The target is sorting nexin-3 from Nosema.

Target sequence: MNILLETSISKTFCKNNKYTLYEIVCITNLPTKKNCFFKVHKRYSDFYVLHGKIKMHLKNLPPFPKKKYFKMDYSTITERMIMFDGYLRYLCHMVISNNITDECKALITSFLNIDSISLDK

Starting nanobody, numbered sequentially along the chain: EVQLVESGGGLVQAGGSLRLSCAASGRTSDILVMGWFRQAPGKERTFVARISLLFGYTYYADSVKGRFTISRDNAKNTVYLQMNSLKPEDTAIYYCAAAVALSDNGMKEYWGQGTQVTVSS

Co-folded model of the target and the binder:
Amino acid sequence: MNILLETSISKTFCKNNKYTLYEIVCITNLPTKKNCFFKVHKRYSDFYVLHGKIKMHLKNLPPFPKKKYFKMDYSTITERMIMFDGYLRYLCHMVISNNITDECKALITSFLNIDSISLDK
Amino acid sequence: EVQLVESGGGLVQAGGSLRLSCAASGRTSDILVMGWFRQAPGKERTFVARISLLFGYTYYADSVKGRFTISRDNAKNTVYLQMNSLKPEDTAIYYCAAAVALSDNGMKEYWGQGTQVTVSS
């Protein structure tokens, strides 16, 4: 069986003039996801938490953007969008290639609002 | 509802090149992903390459990276597989596949009949 899990980030929103939301467009045939095409919105701190957990399980991860404590400009948002897009594409590839632990798969699928229960079945 | 027709297979010497084509017809507006799979005699069908029609990204099996290129014709629902530096182990029946979004938010896979590629040493 050919498992599909693909993501793309090409759009951002400014939430309440305070932080950037990255729109993740997803395609999957994983059985625990009813809609094969859906969107998830995440901010920098959500990616930061995921990265902290994933790096305990995976080596050789794509570059991760540095934390900033000051107001974001458009060039930083654009750089982060590109980096997050590549980062998630790598993680999704690792999920479908079955070269990672079930715990790591669950972290990635949970981040994308996909139930983790059926990844092994 | 979707039909896939492969073409471009044949006999070629090792080191040679072939270009496979896959033309999609029918209800093609809902195709999310198209790709190529191959099946060597006595073996299971394995992934070769995939292109996300929605995102434009490409993915390759490790065994073909740097040698094969998947592409699409934006004006047509046709996907190509350019196969360079062919090896005898690339000998297989090559199948085109498409993942199509359904009205119930599910996904259905459609498969072509296959085209034979034979690489002689």
């Amino acid at each position: 069986m050919n498992i599909l899990l693909e993501t793309s980030i090409s759009k951002t929103f400014c939430k309440n003039n305070k932080y950037t939301l990255y729109e993740i467009v997803c395609i999957t045939n994983l059985p625990t996801k009813k809609n094969c095409f859906f969107k998830v919105h995440k901010r920098y701190s959500d990616f930061y938490v995921l990265h902290g957990k994933i790096k305990m399980h995976l080596k050789n991860l794509p570059p991760f953007p540095k934390k900033k404590y000051f107001k974001m400009d458009y060039s930083t948002i654009t750089e982060r969008m590109i980096m997050f897009d590549g980062y998630l594409r790598y993680l999704c590839h690792m999920v479908i290639s079955n070269n990672i632990t079930d715990e790591c798969k669950a972290l990635i699928t949970s981040f994308l609002n996909i139930d983790s229960i059926s990844l092994d079945k | 509802e979707v039909q896939l027709v492969e073409s471009g297979g044949g006999l070629v010497q090792a080191g040679g090149s072939l270009r496979l084509s896959c033309a999609a017809s029918g209800r093609t507006s809902d195709i999310l992903v198209m790709g190529w799979f191959r099946q060597a005699p006595g073996k299971e069908r394995t992934f070769v390459a995939r292109i996300s029609l929605l995102f434009g990204y490409t993915y390759y099996a490790d065994s073909v990276k740097g040698r094969f290129t998947i592409s699409r014709d934006n004006a047509k629902n046709t996907v190509y597989l350019q196969m360079n530096s062919l090896k005898p182990e690339d000998t297989a029946i090559y199948y085109c596949a498409a993942a199509v979004a359904l009205s119930d938010n599910g996904m259905k896979e459609y498969w072509g009949q296959g085209t034979q590629v034979t690489v002689s040493s």

All structures and binding effects described here are computed predictions, and none has been measured.

The first design carries A99→K in CDR3, where the alanine only grazes target L4. When this mutation is put into the binder, predicted affinity falls sharply, and the starting sequence remains the working design. The variant has no reliable modelled pose. A plausible explanation is that a charged group is poorly tolerated beside the hydrophobic target leucine.

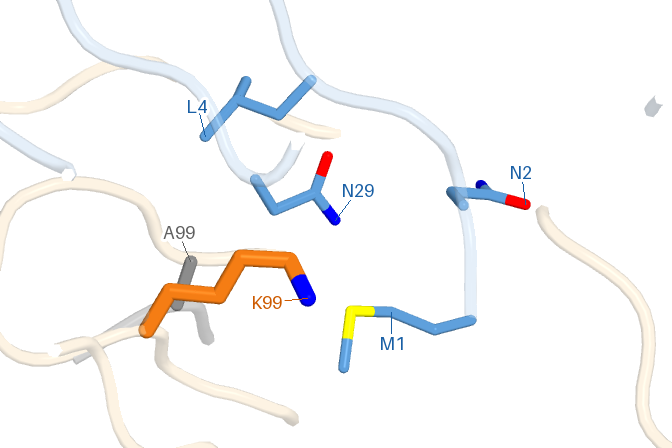
A99→K near target M1, N2, L4 and N29, with the old side chain in gray, the new one in orange and target residues in blue. These views use one predicted model apiece and draw its polar contacts as dashes; the text goes by what most predictions agree on, which may be fewer bonds.

The next mutation, A101→M, replaces a CDR3 alanine in marginal contact with target C36. On this prediction, it would make binding stronger, and it enters the working design. M101 packs against target C36 and F37, suggesting that the longer nonpolar side chain reaches a hydrophobic surface that alanine leaves uncovered.

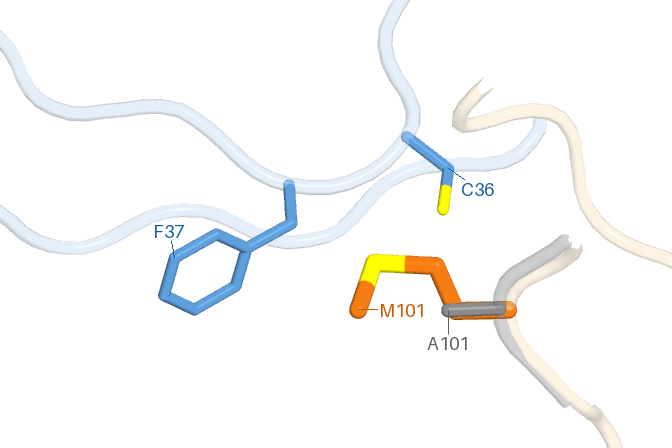
A101→M beside target C36 and F37.

L32→I alters a CDR1 leucine that rests on target I27. For this binder, the mutation is predicted to hinder binding, and L32 stays. I32 hardly reaches target I27, although binder L54 picks up contact with that residue. Moving the branch point closer to the backbone probably spoils the fit, even with size and hydrophobicity conserved.

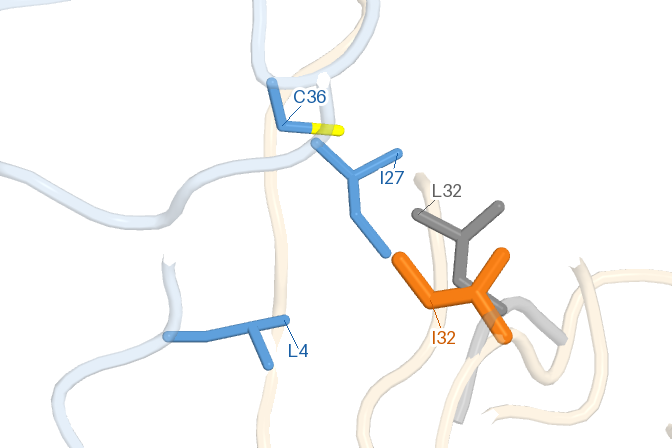
L32→I with target L4, I27 and C36.

L54→I/Y57→F/N105→F spans two loops. In CDR2, L54 lies against target F37, while Y57 hydrogen-bonds to target S8, D85 and R89 and packs against S8 and R89. In CDR3, N105 contacts target N35 and shares a backbone hydrogen bond with C36. With these mutations in the binder, predicted affinity roughly holds, and the working design is unchanged. I54 and F105 keep their predecessors' contacts, whereas F57 keeps only the packing against R89. Binder framework residue F37 shifts from target N2 to M1. The tyrosine's hydrogen bonds appear to add little, although opposing effects could cancel here.

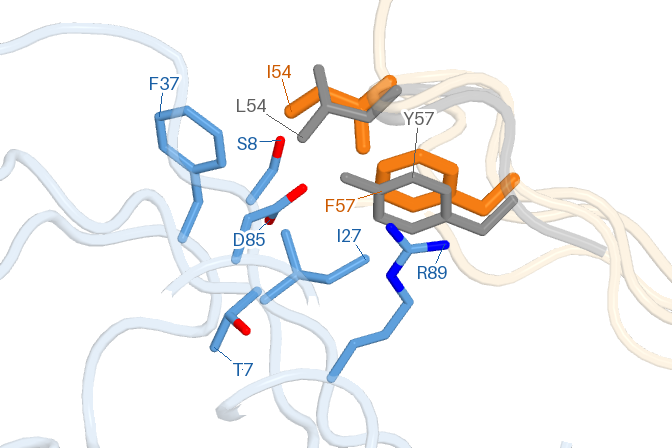
Y57→F and L54→I with target T7, S8, I27, F37, D85 and R89.

In V33→E/Y57→Q/Y59→A, the CDR1 valine lightly touches target L4, E6 and I27, Y57 bonds to target S8, D85 and R89, and Y59 in CDR2 leans on target E6. The combination is expected to make binding much weaker and is discarded. No dependable pose emerges. A glutamate between hydrophobic residues and the acidic target E6 is a likely liability, as is the loss of the Y59 ring, but this design cannot separate the causes.

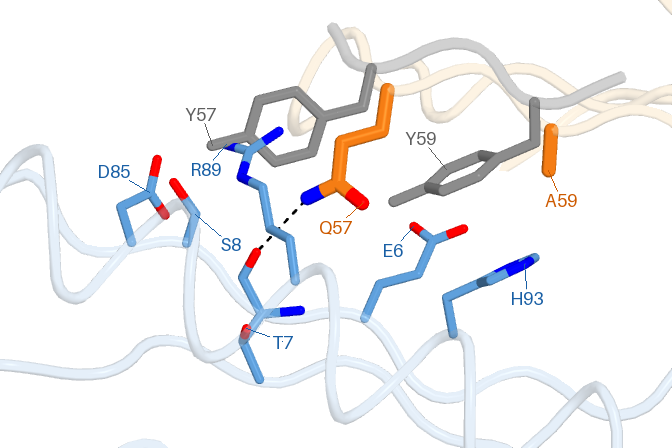
Y57→Q and Y59→A with target E6, T7, S8, D85, R89 and H93.

M107→L changes a CDR3 methionine that sits among target L4, N29 and C36. The mutation hinders modelled binding, so methionine is retained. L107 still meets N29 and C36 but loses L4, against which binder V33 now packs. The longer, unbranched methionine seems better able to span this patch.

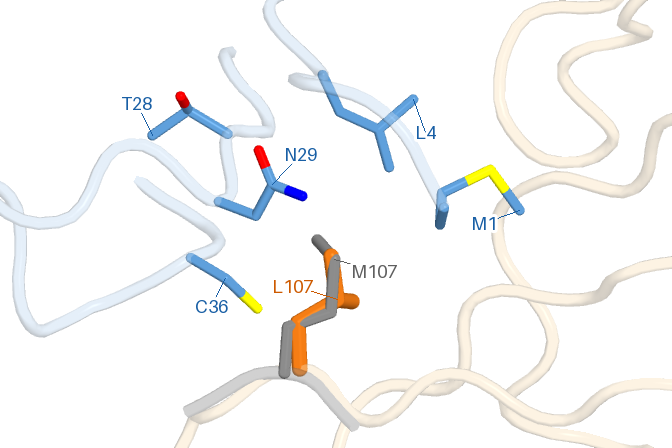
M107→L among target M1, L4, T28, N29 and C36.

Y57→F, now alone, removes the hydroxyl from the tyrosine that hydrogen-bonds to target S8, D85 and R89. With it in the binder, computed affinity stays about level, and the working design keeps Y57. F57 packs against R89 but loses the hydrogen bonds and the S8 packing, while binder F37 and E109 gain contact with target M1. The lost bonds may be worth little more than bonds to water, or the new contacts may compensate.

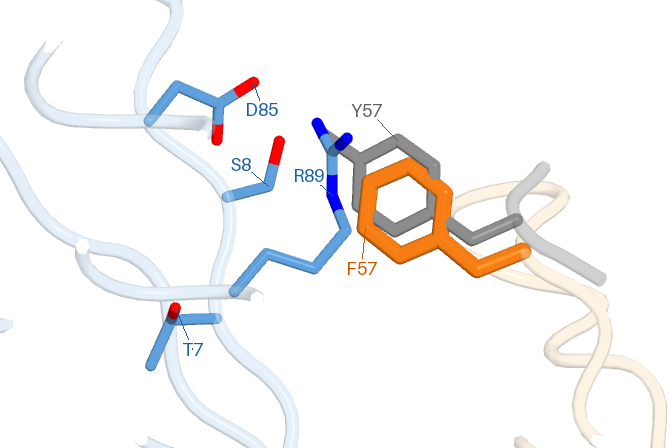
Y57→F beside target T7, S8, D85 and R89.

L32→T places threonine at the CDR1 position that contacts target I27. On this prediction, binding would be far weaker, and the mutation is dropped. The binder can no longer be placed with confidence. Threonine is β-branched like isoleucine, but also smaller and more polar, so both results suggest that this site needs the reach and nonpolar tip of leucine.

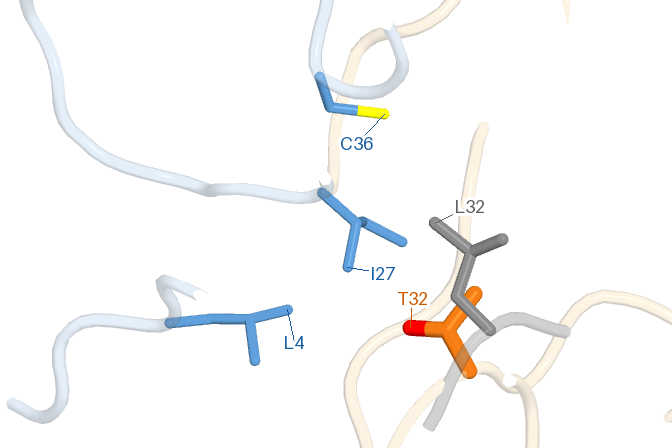
L32→T with target L4, I27 and C36.

Y57→Q exchanges the ring beside target S8, D85 and R89 for a flexible amide. For this binder, the change is predicted to be about neutral, and it is not carried forward. Q57 hydrogen-bonds to the backbone of target T7 and still lies against R89. Binder F37, F47 and L54 gain contacts with target M1, N2 and I27, respectively. Position 57 thus appears tolerant, which points to V33→E, Y59→A or a combined effect as the source of the earlier large loss.

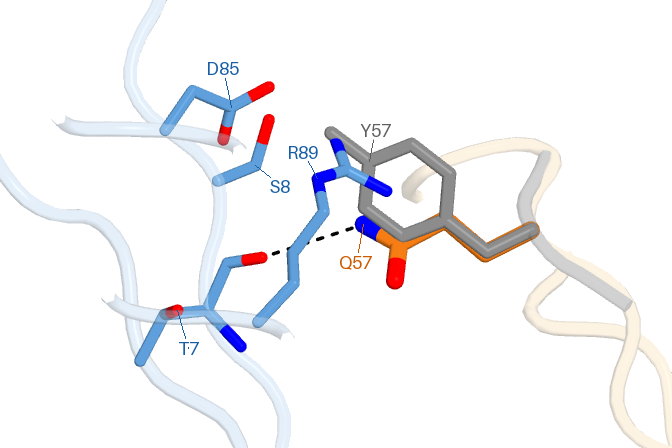
Y57→Q beside target T7, S8, D85 and R89.

L54→I/D104→E/G106→N involves the leucine on target F37 and two CDR3 residues in slight contact, D104 with target N35 and G106 with target K34 and C36. When these mutations go in together, predicted affinity rises, and all three join the working design. I54 contacts both target I27 and F37, and N106 only brushes C36. E104 takes over the backbone hydrogen bond to target C36 from binder N105, which also stops packing against N35. Binder V33 gains target L4, and Y59 gains target H93. Broader hydrophobic packing and a resettled CDR3 may both contribute, but no single mutation can be credited.

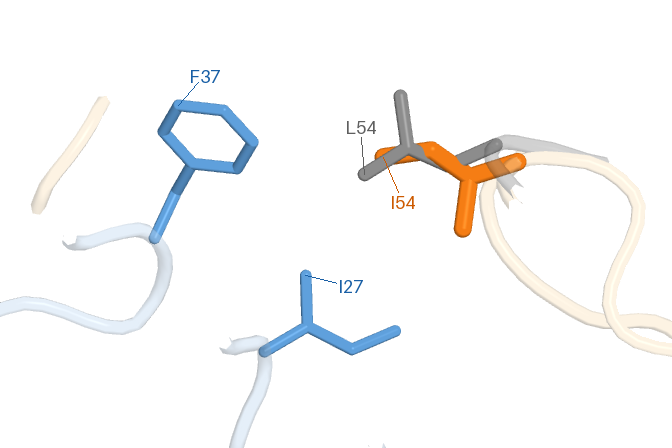
L54→I against target I27 and F37.

S52→N enlarges a CDR2 serine that hydrogen-bonds to target E6. The mutation is expected to make binding weaker, and serine stays. N52 keeps the bond and adds packing against E6, while binder Y57 and E109 gain packing on target S8 and N2. However, binder L32, R50 and I54 lose their packing against target I27, L4 and F37, respectively. The extra bulk probably nudges these residues off the hydrophobic surface.

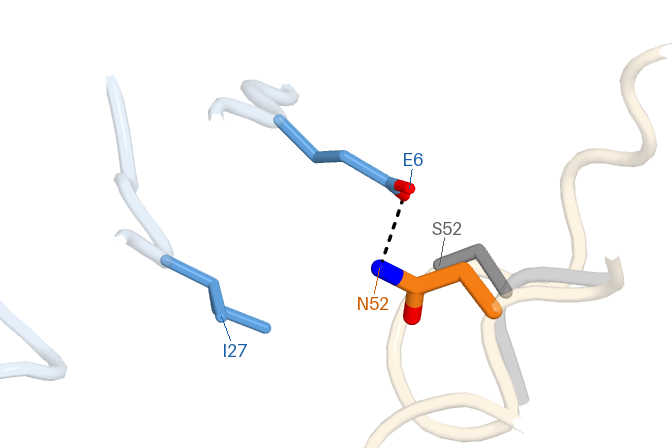
S52→N near target E6 and I27.

F55→K/N105→S/E109→P replaces a CDR2 phenylalanine lying across target E6, T7, S8, V25 and I27. In CDR3, N105 touches target K34 and hydrogen-bonds to N35, and E109 hydrogen-bonds to target N2. The set severely hinders predicted binding and is rejected. The modelling yields no trustworthy complex. Trading a broadly packed ring for a charge is a likely cause, although proline could also distort CDR3, and the individual effects are unresolved.

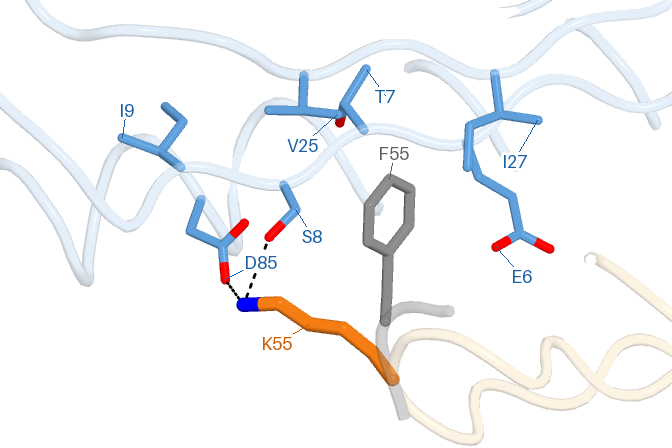
F55→K with target E6, T7, S8, I9, V25, I27 and D85.

V33→N puts an amide where valine now packs against target L4. With this mutation in the binder, computed affinity drops steeply, so V33 is kept. N33 still contacts L4 and adds a hydrogen bond to target E6. Elsewhere, binder E109 gains target M1 and I54 loses target F37. These contacts do not explain so large a loss, which may reflect the cost of burying a polar group near target L4 and I27.

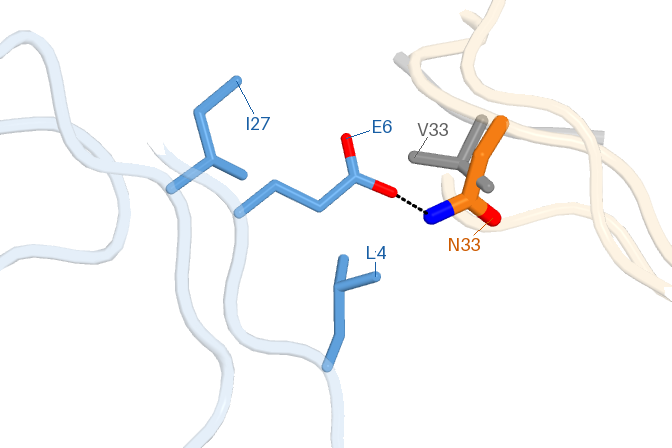
V33→N with target L4, E6 and I27.

A99→F returns to the CDR3 alanine that scarcely reaches target L4. On this prediction, it would strengthen binding, and the working design takes it up. F99 packs against target N2 and L4, binder M107 gains contact with target N29, and binder R50 gives up its packing against L4. The ring probably fills spare space, which implies that lysine was disfavored here for its charge more than its size.

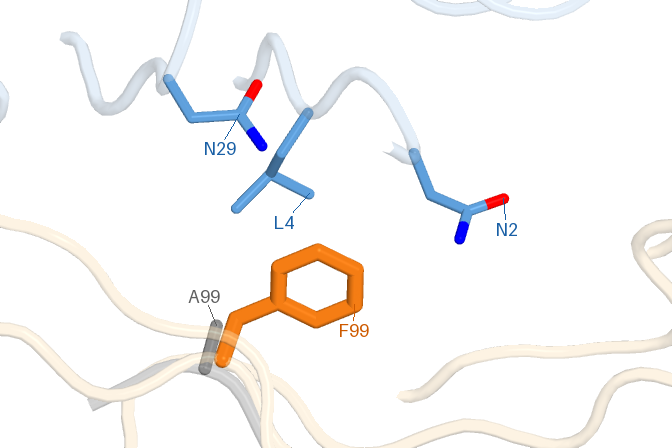
A99→F beside target N2, L4 and N29.

V33→F/S52→D/E104→L alters the valine on target L4, the serine bonded to target E6 and the glutamate whose backbone pairs with target C36. For this binder, the combination is predicted to hinder binding greatly, and it is set aside. No credible pose is found. Aspartate may repel target E6 and phenylalanine may overcrowd position 33, but none of the three mutations is tested alone.

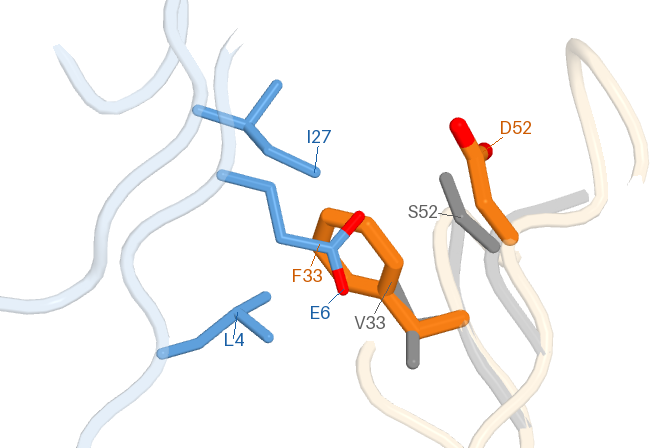
V33→F and S52→D laid onto the working design's pose, with target L4, E6 and I27.

E109→S shortens a CDR3 glutamate that contacts target M1 and N2 and hydrogen-bonds to the N2 backbone. When serine is put here, predicted affinity is essentially unchanged, and the working design retains E109. S109 makes no persistent contact with the target. The glutamate's interactions seem to contribute little, perhaps because the end of the target chain is mobile and exposed to water.

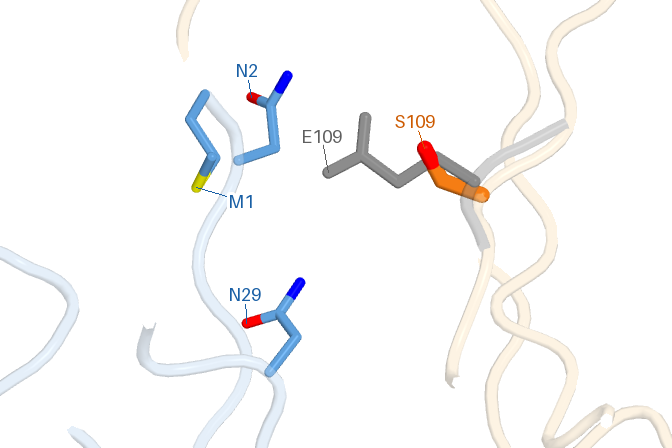
E109→S near target M1, N2 and N29.

The best design overall carries L54→I/A99→F/A101→M/D104→E/G106→N. It is predicted to bind far better than the starting nanobody, and its interface is modelled with confidence.

Final sequence: EVQLVESGGGLVQAGGSLRLSCAASGRTSDILVMGWFRQAPGKERTFVARISLIFGYTYYADSVKGRFTISRDNAKNTVYLQMNSLKPEDTAIYYCAAFVMLSENNMKEYWGQGTQVTVSS

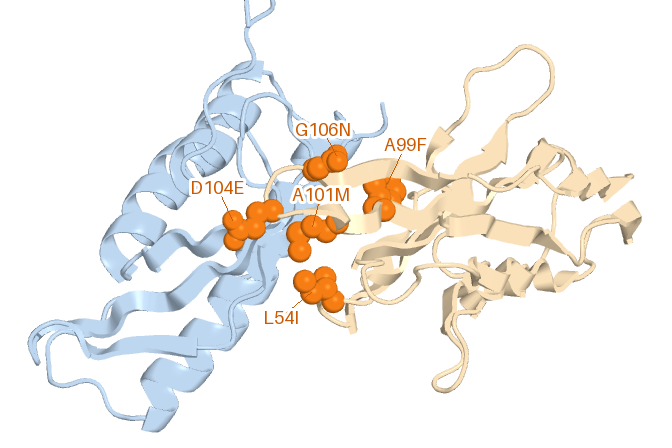
The whole final complex, with the target in pale blue, the binder in pale orange and the side chains that differ from the start as orange spheres.

Against this target, the predictions favor well-fitted nonpolar side chains over the surface formed by target L4, V25, I27, C36 and F37. In the binder, this means leucine at 32, valine at 33, phenylalanine at 99 and methionine at 101 and 107, each supported by a single-mutation comparison. Isoleucine or leucine at 54 and the broadly packed F55 complete this cover, though their evidence comes from combined mutations.

The favored design also meets target E6 with a salt bridge from binder R50, a hydrogen bond from the small S52 and packing from Y59, and it pairs the backbone of binder residue 104 with target C36. Binder positions 57 and 109 are more permissive, as their hydrogen bonds can be lost at little predicted cost. The predictions argue against lysine at 99, polar residues at 32 or 33, β-branching at 32, leucine at 107 and added bulk at 52. Less directly, they also disfavor a charge at 55 and acidic side chains next to target E6.